# A nanobody on a flavin reductase-like surface: reading the interface one substitution at a time

We began with two sequences. The target was an NADPH-dependent FMN reductase-like domain-containing protein, and the binder was a nanobody.

Target sequence: MAQLSALALVCTLSPSPTPSSSETMARHVLAELEKHDVRTSSVRVVDYDVAPGVATDMGGGDQWPELRRQVLAADVVVIASPIWLGHPASVTQRVLERLNAESSETDDQGRPILYGKVGLVAVVGNEDGAHKVTADVMQGLNDVGFTLPAQGGTYWVGEAMQKVDYQDLEGIPEIVATTTANAARNAAHLARTLREVEYPAP

Starting nanobody: DVQLVESGGGLVQPGGSLRLSCAASESFTGIYDMAWYRQGPGEQRELVAVILIFDRSLYADSVKGRFTISRDNAKNMVYLLMSNLRPEDTAVYYCNRRFTGPWGQGTQVTVSS

Predicted starting complex, target first:
């Protein structure tokens, strides 16, 4: 059996190498996945020119096809998003819109191409809205074919009014470490299960 | 698993140059964004440079203009050419795809007179 793989799509608004709390949280999720023999990688989405649209390739210098290649190669996809104005970041929404093109793509047995992939959501911010962002992202992932594990979200929303960012913490807060470990364990279990017993062909 | 081995570190005087190498055990460097990180004494590991699939390179402000990341995908190699080295560049340098995963031993760079 080939080793499982996971890809984090880091949906922070600033390009590398600007520090990012979303990248830091994604790193913690990927580290937990590695404990379950999952090979990991990540992409900071804004480092690529991702055009708006709902096709697999929008042409004209669109670099989504490269990110698409990495998504299709992964068994687990982690969407790491900041909270802005109570919503997922615009980059997060862009990724969901680009993934929508996969709704009409199938494998050689006619199954939607994203079937069998597991989605995880990691949310970070300095304001409320983590469950709303999680729900929006989970619904979008599920609509395009991802399977969501039990407790498949982790988040940190700071200590209100204190302007401390997740990336600046000296360690992982205990509750975040617990929810992250649970999400990773369940995602690895589910991804392995779906590789062994695939969704039926239509 | 892919193994990544860093080399090319050493002791160098301020203003000097070094070329770090990162060898992958199999085809690896052309299918991920590849990065160099460094960790100074008592510090956290920090991103120094990243090279994207389309060979766009991005650098930390502290090294911009002095360091150049490159790769040779046919040889499964990633490089970091470091010029005009400063004592602040003293660190263990690590190569990997973007962060997590087993970190290798790295290669020590020491900039001292």

Residues were counted straight along each chain as shown, not by an antibody numbering scheme.

## The site

The target offered a mixed surface. One helix carried E23, A26, R27, L30 and E34, and the neighboring strand ran from R39 to R44. Around them sat S16 and P17, then D47, Y48 and D49, and a second helix with Q63, E66, R69 and Q70. Acids and bases were interleaved with small greasy patches.

In the starting model, the nanobody's CDR3 lay along the first helix and the strand, its CDR2 covered D47, Y48 and the second helix, and its CDR1 reached S41, Y48 and R69. Each mutant was compared with the incumbent, the best design so far. Structures and outcomes alike were computed, and nothing here was measured: any talk of better or worse binding is a prediction.

## CDR2 beside D47 and Y48

The first mutant was L52K/L58I. In the incumbent, L52 lay against the target's D47 and Y48, while L58 lay against S16 and D47. The pair was predicted to be very harmful, so the incumbent stayed. The model could not place either new side chain reliably, so there were no contacts to interpret. Lysine's charge may have suited L52's greasy spot poorly, but the pair left that open.

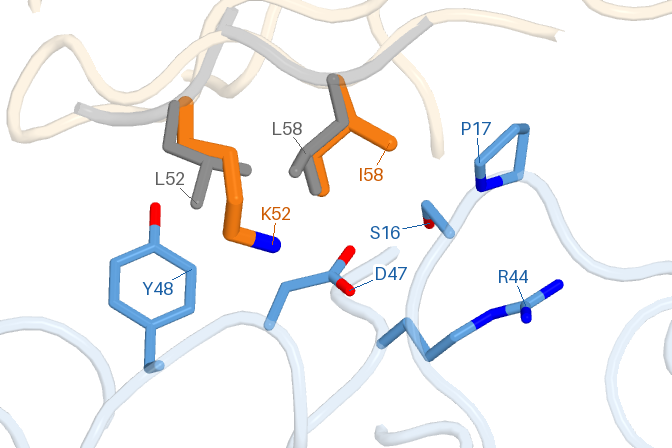
L52K/L58I laid onto the earlier design's pose, with the old side chains in gray, the new in orange and target residues S16, P17, R44, D47 and Y48 in blue. Dashes in these pictures mark polar contacts in a single prediction; the text counts only contacts that most of the models share.

## CDR3 along the first helix

Next came R98Y. The binder's R98 hydrogen-bonded to S16, formed salt bridges with E23 and D47, and made a backbone hydrogen bond to S42, despite sitting near the like-charged R44. Computed binding went down steeply, and the substitution was dropped. Tyrosine's position was not modelled with confidence. It has no positive charge to offer two acids, which may be part of the cost.

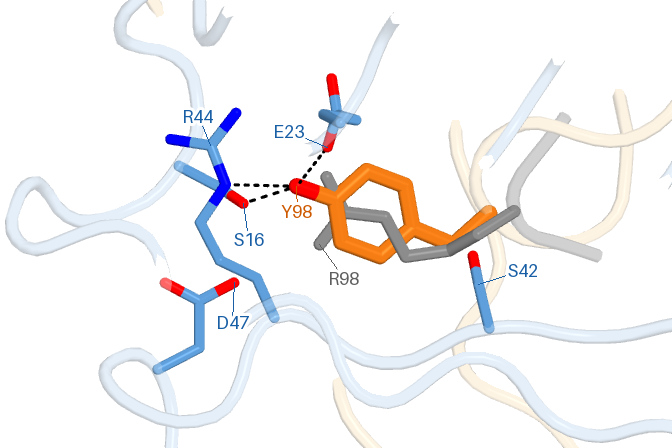
R98Y, with target residues S16, E23, S42, R44 and D47.

The G101K mutant changed a glycine whose backbone hydrogen-bonded to the target's E34. This was disfavored by the calculation, and G101 was kept. K101 came near E34 but formed neither a hydrogen bond nor a salt bridge. The added bulk probably disturbed a close backbone approach.

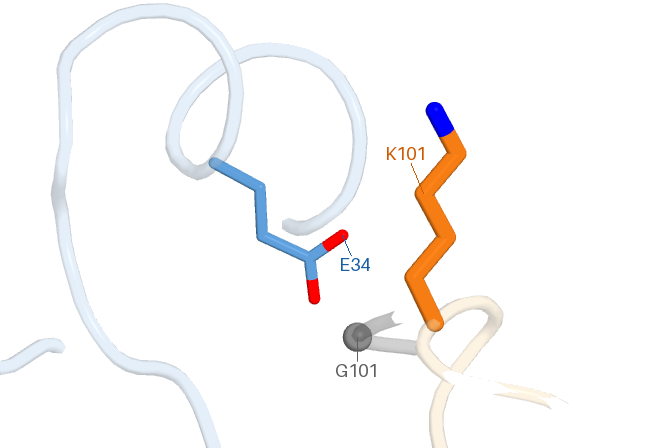
G101K, with target residue E34.

## The CDR2 tip

I53T/F54M altered two neighbors. I53 made a backbone hydrogen bond to Y48 and lay against E66; F54 covered Y48, Q63 and E66. The pair was predicted to be helpful and became the new incumbent. T53 kept the backbone bond and added side-chain hydrogen bonds to Y48 and E66, while M54 held Y48 and E66 but let go of Q63. Threonine's hydroxyl plausibly helped, though the two changes were not separated.

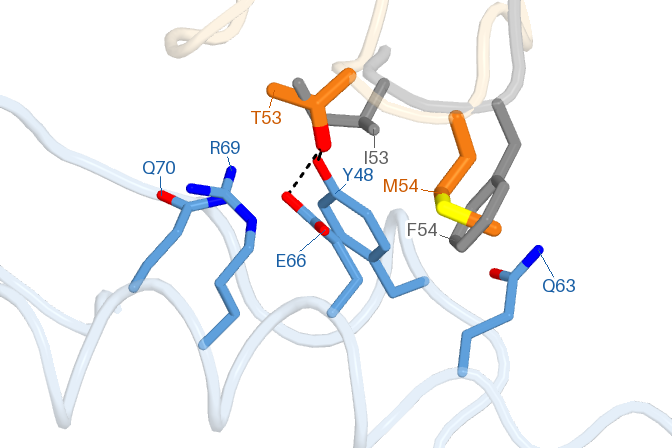
I53T/F54M, with target residues Y48, Q63, E66, R69 and Q70.

## CDR3 and its neighbors

From that incumbent came L52F/F99T. L52 still touched D47 and Y48, and F99 lay against E23, R27 and S42. Predicted affinity decreased, and the mutant was set aside. F52 kept both of its contacts. T99 exchanged its packing for hydrogen bonds to E34 and T40, while L47 lost P17 and L58 shifted from D47 to P17. Losing the aromatic ring may have hurt, but F52 was a possible culprit too.

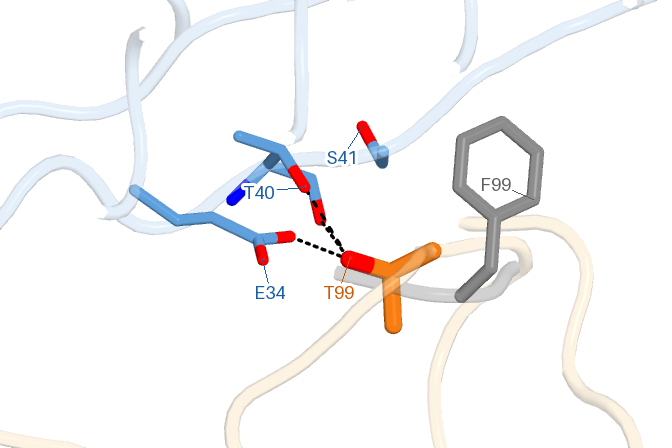
F99T, with the old binder laid onto the new pose and target residues E34, T40 and S41.

R98Y/F99W then replaced both the arginine bridging E23 and D47 and the phenylalanine beside it. The calculation strongly disfavored the pair, and the incumbent held. Y98 hydrogen-bonded to S16 and E23, and W99 hydrogen-bonded to E23 while still covering E23 and R27. Both salt bridges were gone, a likely loss that the new hydrogen bonds did not make up.

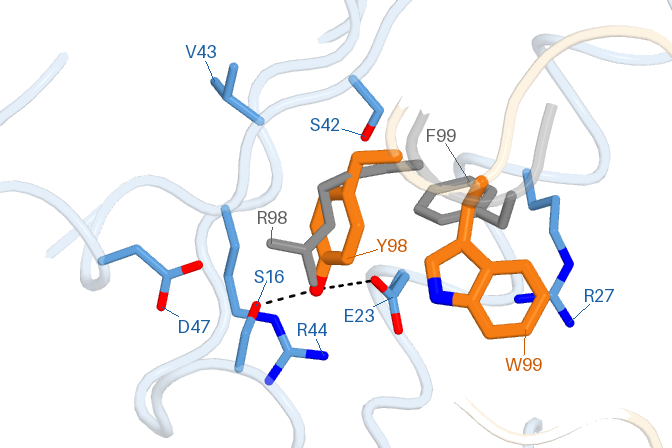
R98Y/F99W, with target residues S16, E23, R27, S42, V43, R44 and D47.

## CDR1 and the middle of the site

Y32F/Y59W changed a CDR1 tyrosine resting on S41 and a CDR2 tyrosine at the fringe, near P17. It was computed to be unfavorable, so neither substitution was carried forward. F32 still rested on S41, and W59 stayed at the fringe. The contacts did not explain the drop.

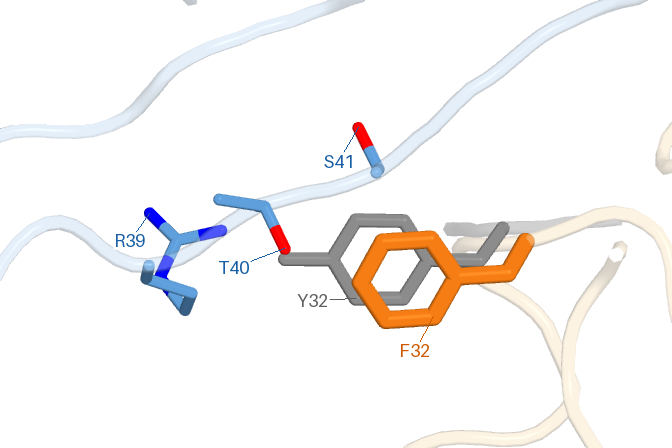
Y32F, with target residues R39, T40 and S41.

I31N/L52F paired a CDR1 residue lying loosely near R69 and Q70 with the leucine on D47 and Y48. Computed binding went down sharply, and the incumbent remained. N31 gained a backbone hydrogen bond to R69, and F52 kept its contacts. But T53 lost its backbone bond to Y48, and L58 came away from D47. The larger ring at 52 may have pushed CDR2 out of place; L58 had also left D47 in the earlier L52F mutant.

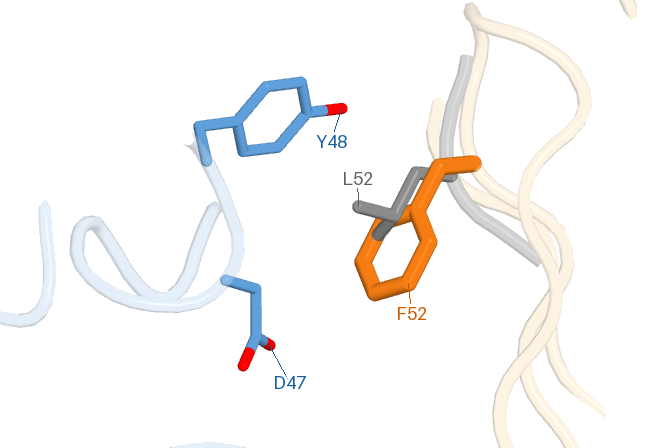
L52F, with target residues D47 and Y48.

L58I/R98Q changed the leucine on S16 and D47 together with the bridging arginine. This pair, too, was predicted to be very harmful and was rejected. I58 kept both contacts. Q98 hydrogen-bonded to S16 and, through its backbone, to S42, but lost both salt bridges, and F99 came off R27. Glutamine is polar but uncharged, so the missing charge is a reasonable suspect.

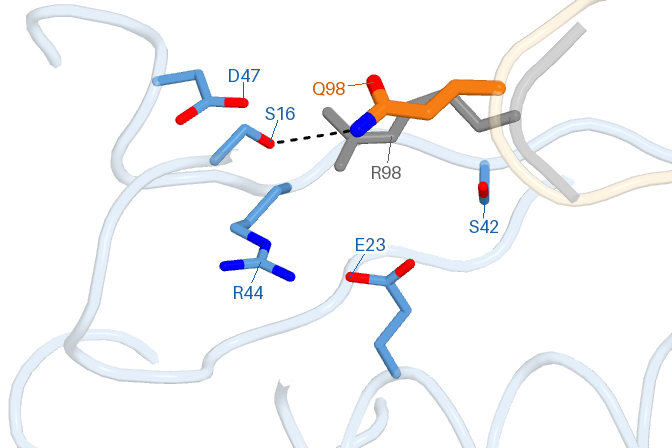
R98Q, with target residues S16, E23, S42, R44 and D47.

Y32N/R98A shortened two side chains: the tyrosine on S41 and the arginine between E23 and D47. Predicted affinity decreased, though less severely, and the incumbent stayed. N32 only neared S41, and A98 only neared S42. The binder's D1 also drifted close to the target's D37, acid facing acid. Both sites had lost reach, and the pair could not say which mattered more.

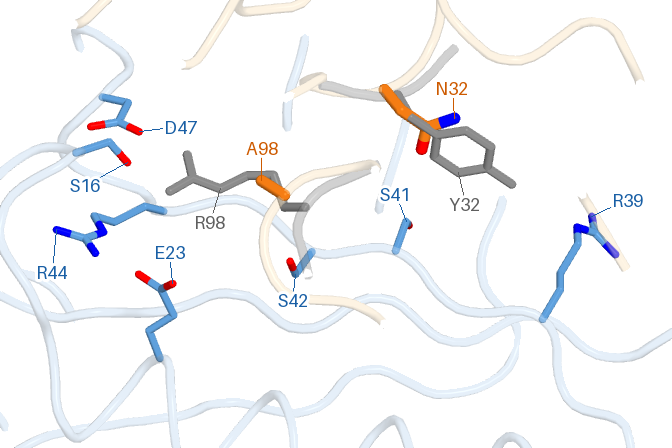
R98A/Y32N, with target residues S16, E23, R39, S41, S42, R44 and D47.

I31L/R56M joined the loosely placed isoleucine to an arginine whose side chain hydrogen-bonded to the backbone of D47. The result was computed to be highly unfavorable, and it was discarded. L31 gained a backbone hydrogen bond to R69, whereas M56 merely sat near D47. Methionine's greasy side chain probably could not replace arginine's polar contact.

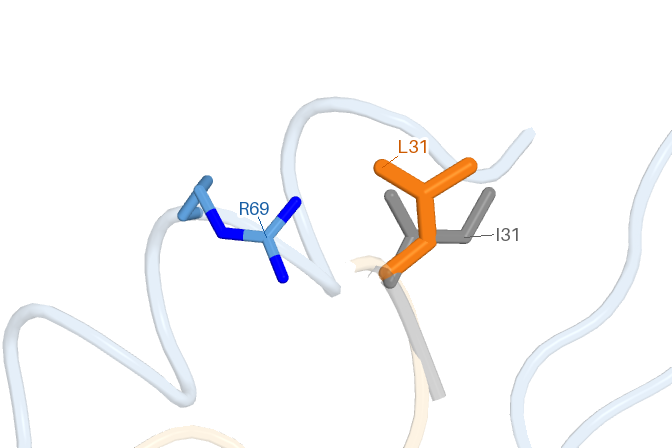
I31L, with target residue R69.

R98H tested another ring in place of the bridging arginine, this time alone. It was predicted to be harmful, and R98 was retained. H98 hydrogen-bonded to S16 and E23, with a backbone bond to S42, but had no salt bridge to either acid. Histidine is shorter than arginine and often uncharged, which may account for the loss.

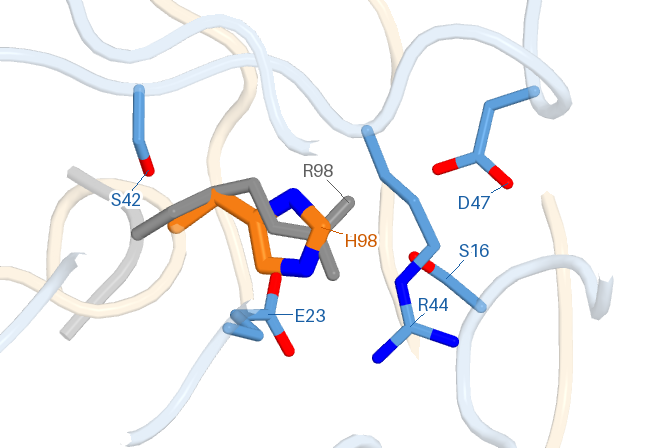
R98H, with target residues S16, E23, S42, R44 and D47.

I31L returned without a partner, at the spot near R69 and Q70. By the calculation it was harmless, about level with the incumbent, which was kept. L31 again made a backbone hydrogen bond to R69, and M54 regained Q63. Swapping one greasy side chain for another of equal size seemed to matter little. That pointed to R56M as the source of the earlier pair's loss.

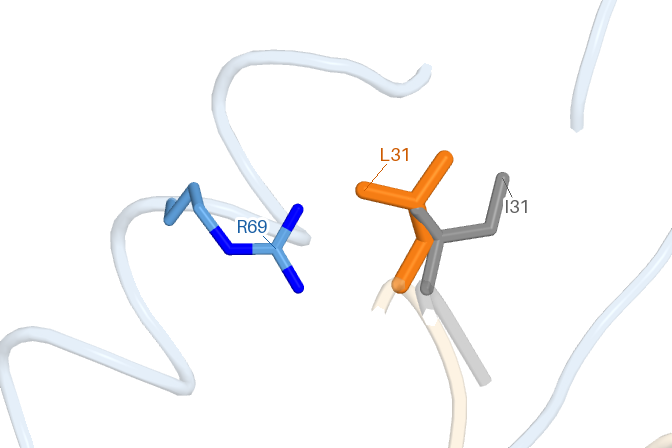
I31L, with target residue R69.

R98Y was also tried alone in the T53/M54 background, where R98 still bridged E23 and D47. Computed binding fell heavily, and the arginine stayed. Y98 hydrogen-bonded to S16 and E23, as it had beside W99, but could not form the salt bridges. Loss of charge was again the simplest reading.

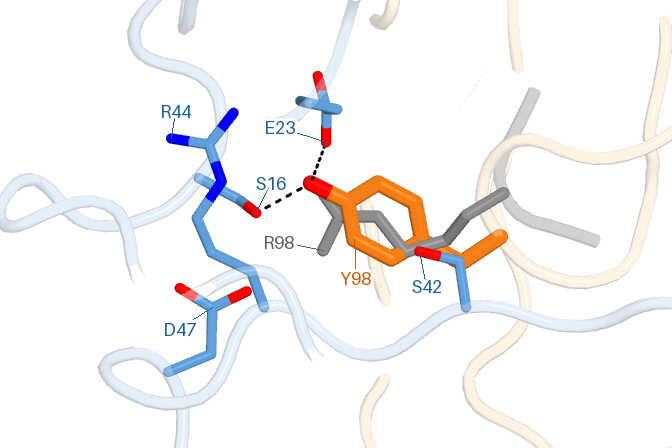
R98Y, with target residues S16, E23, S42, R44 and D47.

## The CDR2 tip again

M54I changed a residue that lay against Y48 and E66. The substitution was favored by the calculation and made a new incumbent, now carrying T53 and I54. I54 touched Y48 and E66 and reached Q63 as well. A compact, branched side chain may simply have filled this spot better than a flexible one.

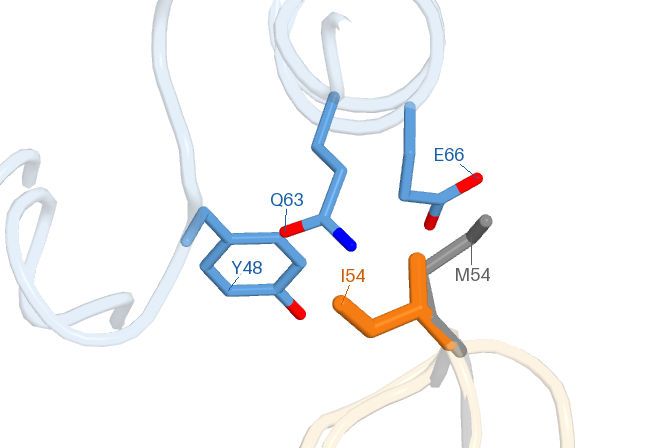
M54I, with target residues Y48, Q63 and E66.

## CDR3 against the new incumbent

L58K/F99W replaced the leucine on S16 and D47 and the phenylalanine on E23, A26, R27 and S42. Predicted affinity was essentially unchanged, so the incumbent held. K58 kept only S16. W99 hydrogen-bonded to E23 and covered E23 and R27. Elsewhere, Y32 lost a hydrogen bond to R39 while the binder's E26 gained a salt bridge to it, so gains and losses may have balanced.

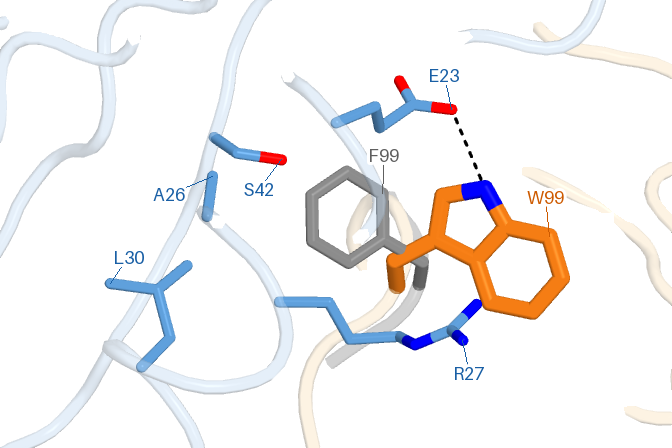
F99W, with target residues E23, A26, R27, L30 and S42.

R98Y/F99W was then repeated with I54 in place. R98 again held S16, E23, D47 and S42, and F99 its greasy patch. This time the pair was computed to be neutral, and the incumbent was not replaced. Y98 hydrogen-bonded to S16 and E23 and also rested on S16, E23 and S42; W99 kept E23 and R27. That wider contact may have offset the lost charge, but why I54 should change the result so much is not clear from the contacts.

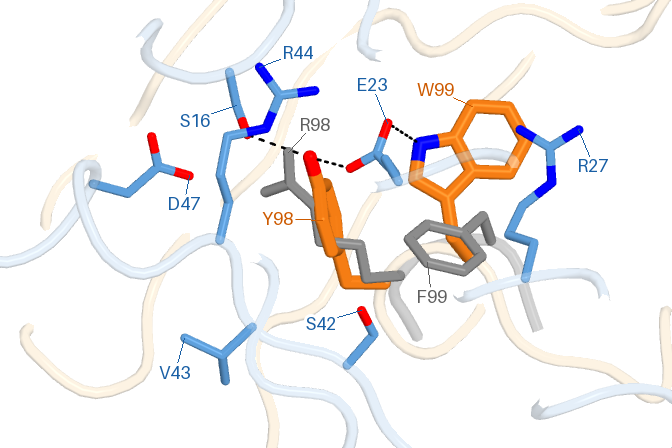
R98Y/F99W, with target residues S16, E23, R27, S42, V43, R44 and D47.

The overall best was therefore the incumbent with I53T and F54I, predicted to be far better than the start, with moderate confidence in its modelled interface.

Final nanobody: DVQLVESGGGLVQPGGSLRLSCAASESFTGIYDMAWYRQGPGEQRELVAVILTIDRSLYADSVKGRFTISRDNAKNMVYLLMSNLRPEDTAVYYCNRRFTGPWGQGTQVTVSS

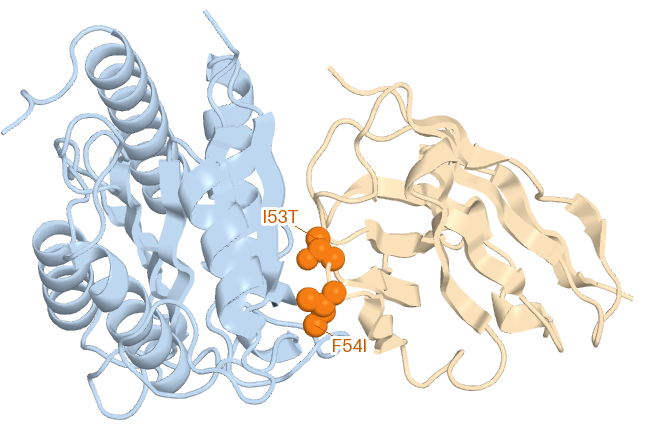
The whole final complex, with the target in pale blue, the binder in pale orange, and the side chains that differ from the start as orange spheres.

## What this target wants from a binder

The predictions favor a long, positively charged side chain at 98, between E23 and D47. Tyrosine and histidine lost on their own there, and glutamine and alanine lost in pairs. The exception was tyrosine beside W99 with I54 present, which came out level. Arginine at 56 also looks valuable for its hydrogen bond to the backbone of D47.

At the CDR2 tip, they favor a small hydroxyl-bearing residue at 53, facing Y48 and E66, though its share of the gain was never isolated. At 54, a compact greasy residue suits Y48, Q63 and E66, and isoleucine outscored methionine directly.

Position 99 appears to suit an aromatic ring: tryptophan was tolerated in one pair, while threonine appeared only in a losing one. Leucine is the safer choice at 52, since lysine and phenylalanine appeared only in losing pairs. Position 58 looks more forgiving, and 31 accepts leucine. Position 32 remains unsettled, as its changes always came with others.

What to avoid, on these predictions, is bulk at G101, loss of the polar contact at 56, and giving up the charge at 98 without new contacts to pay for it.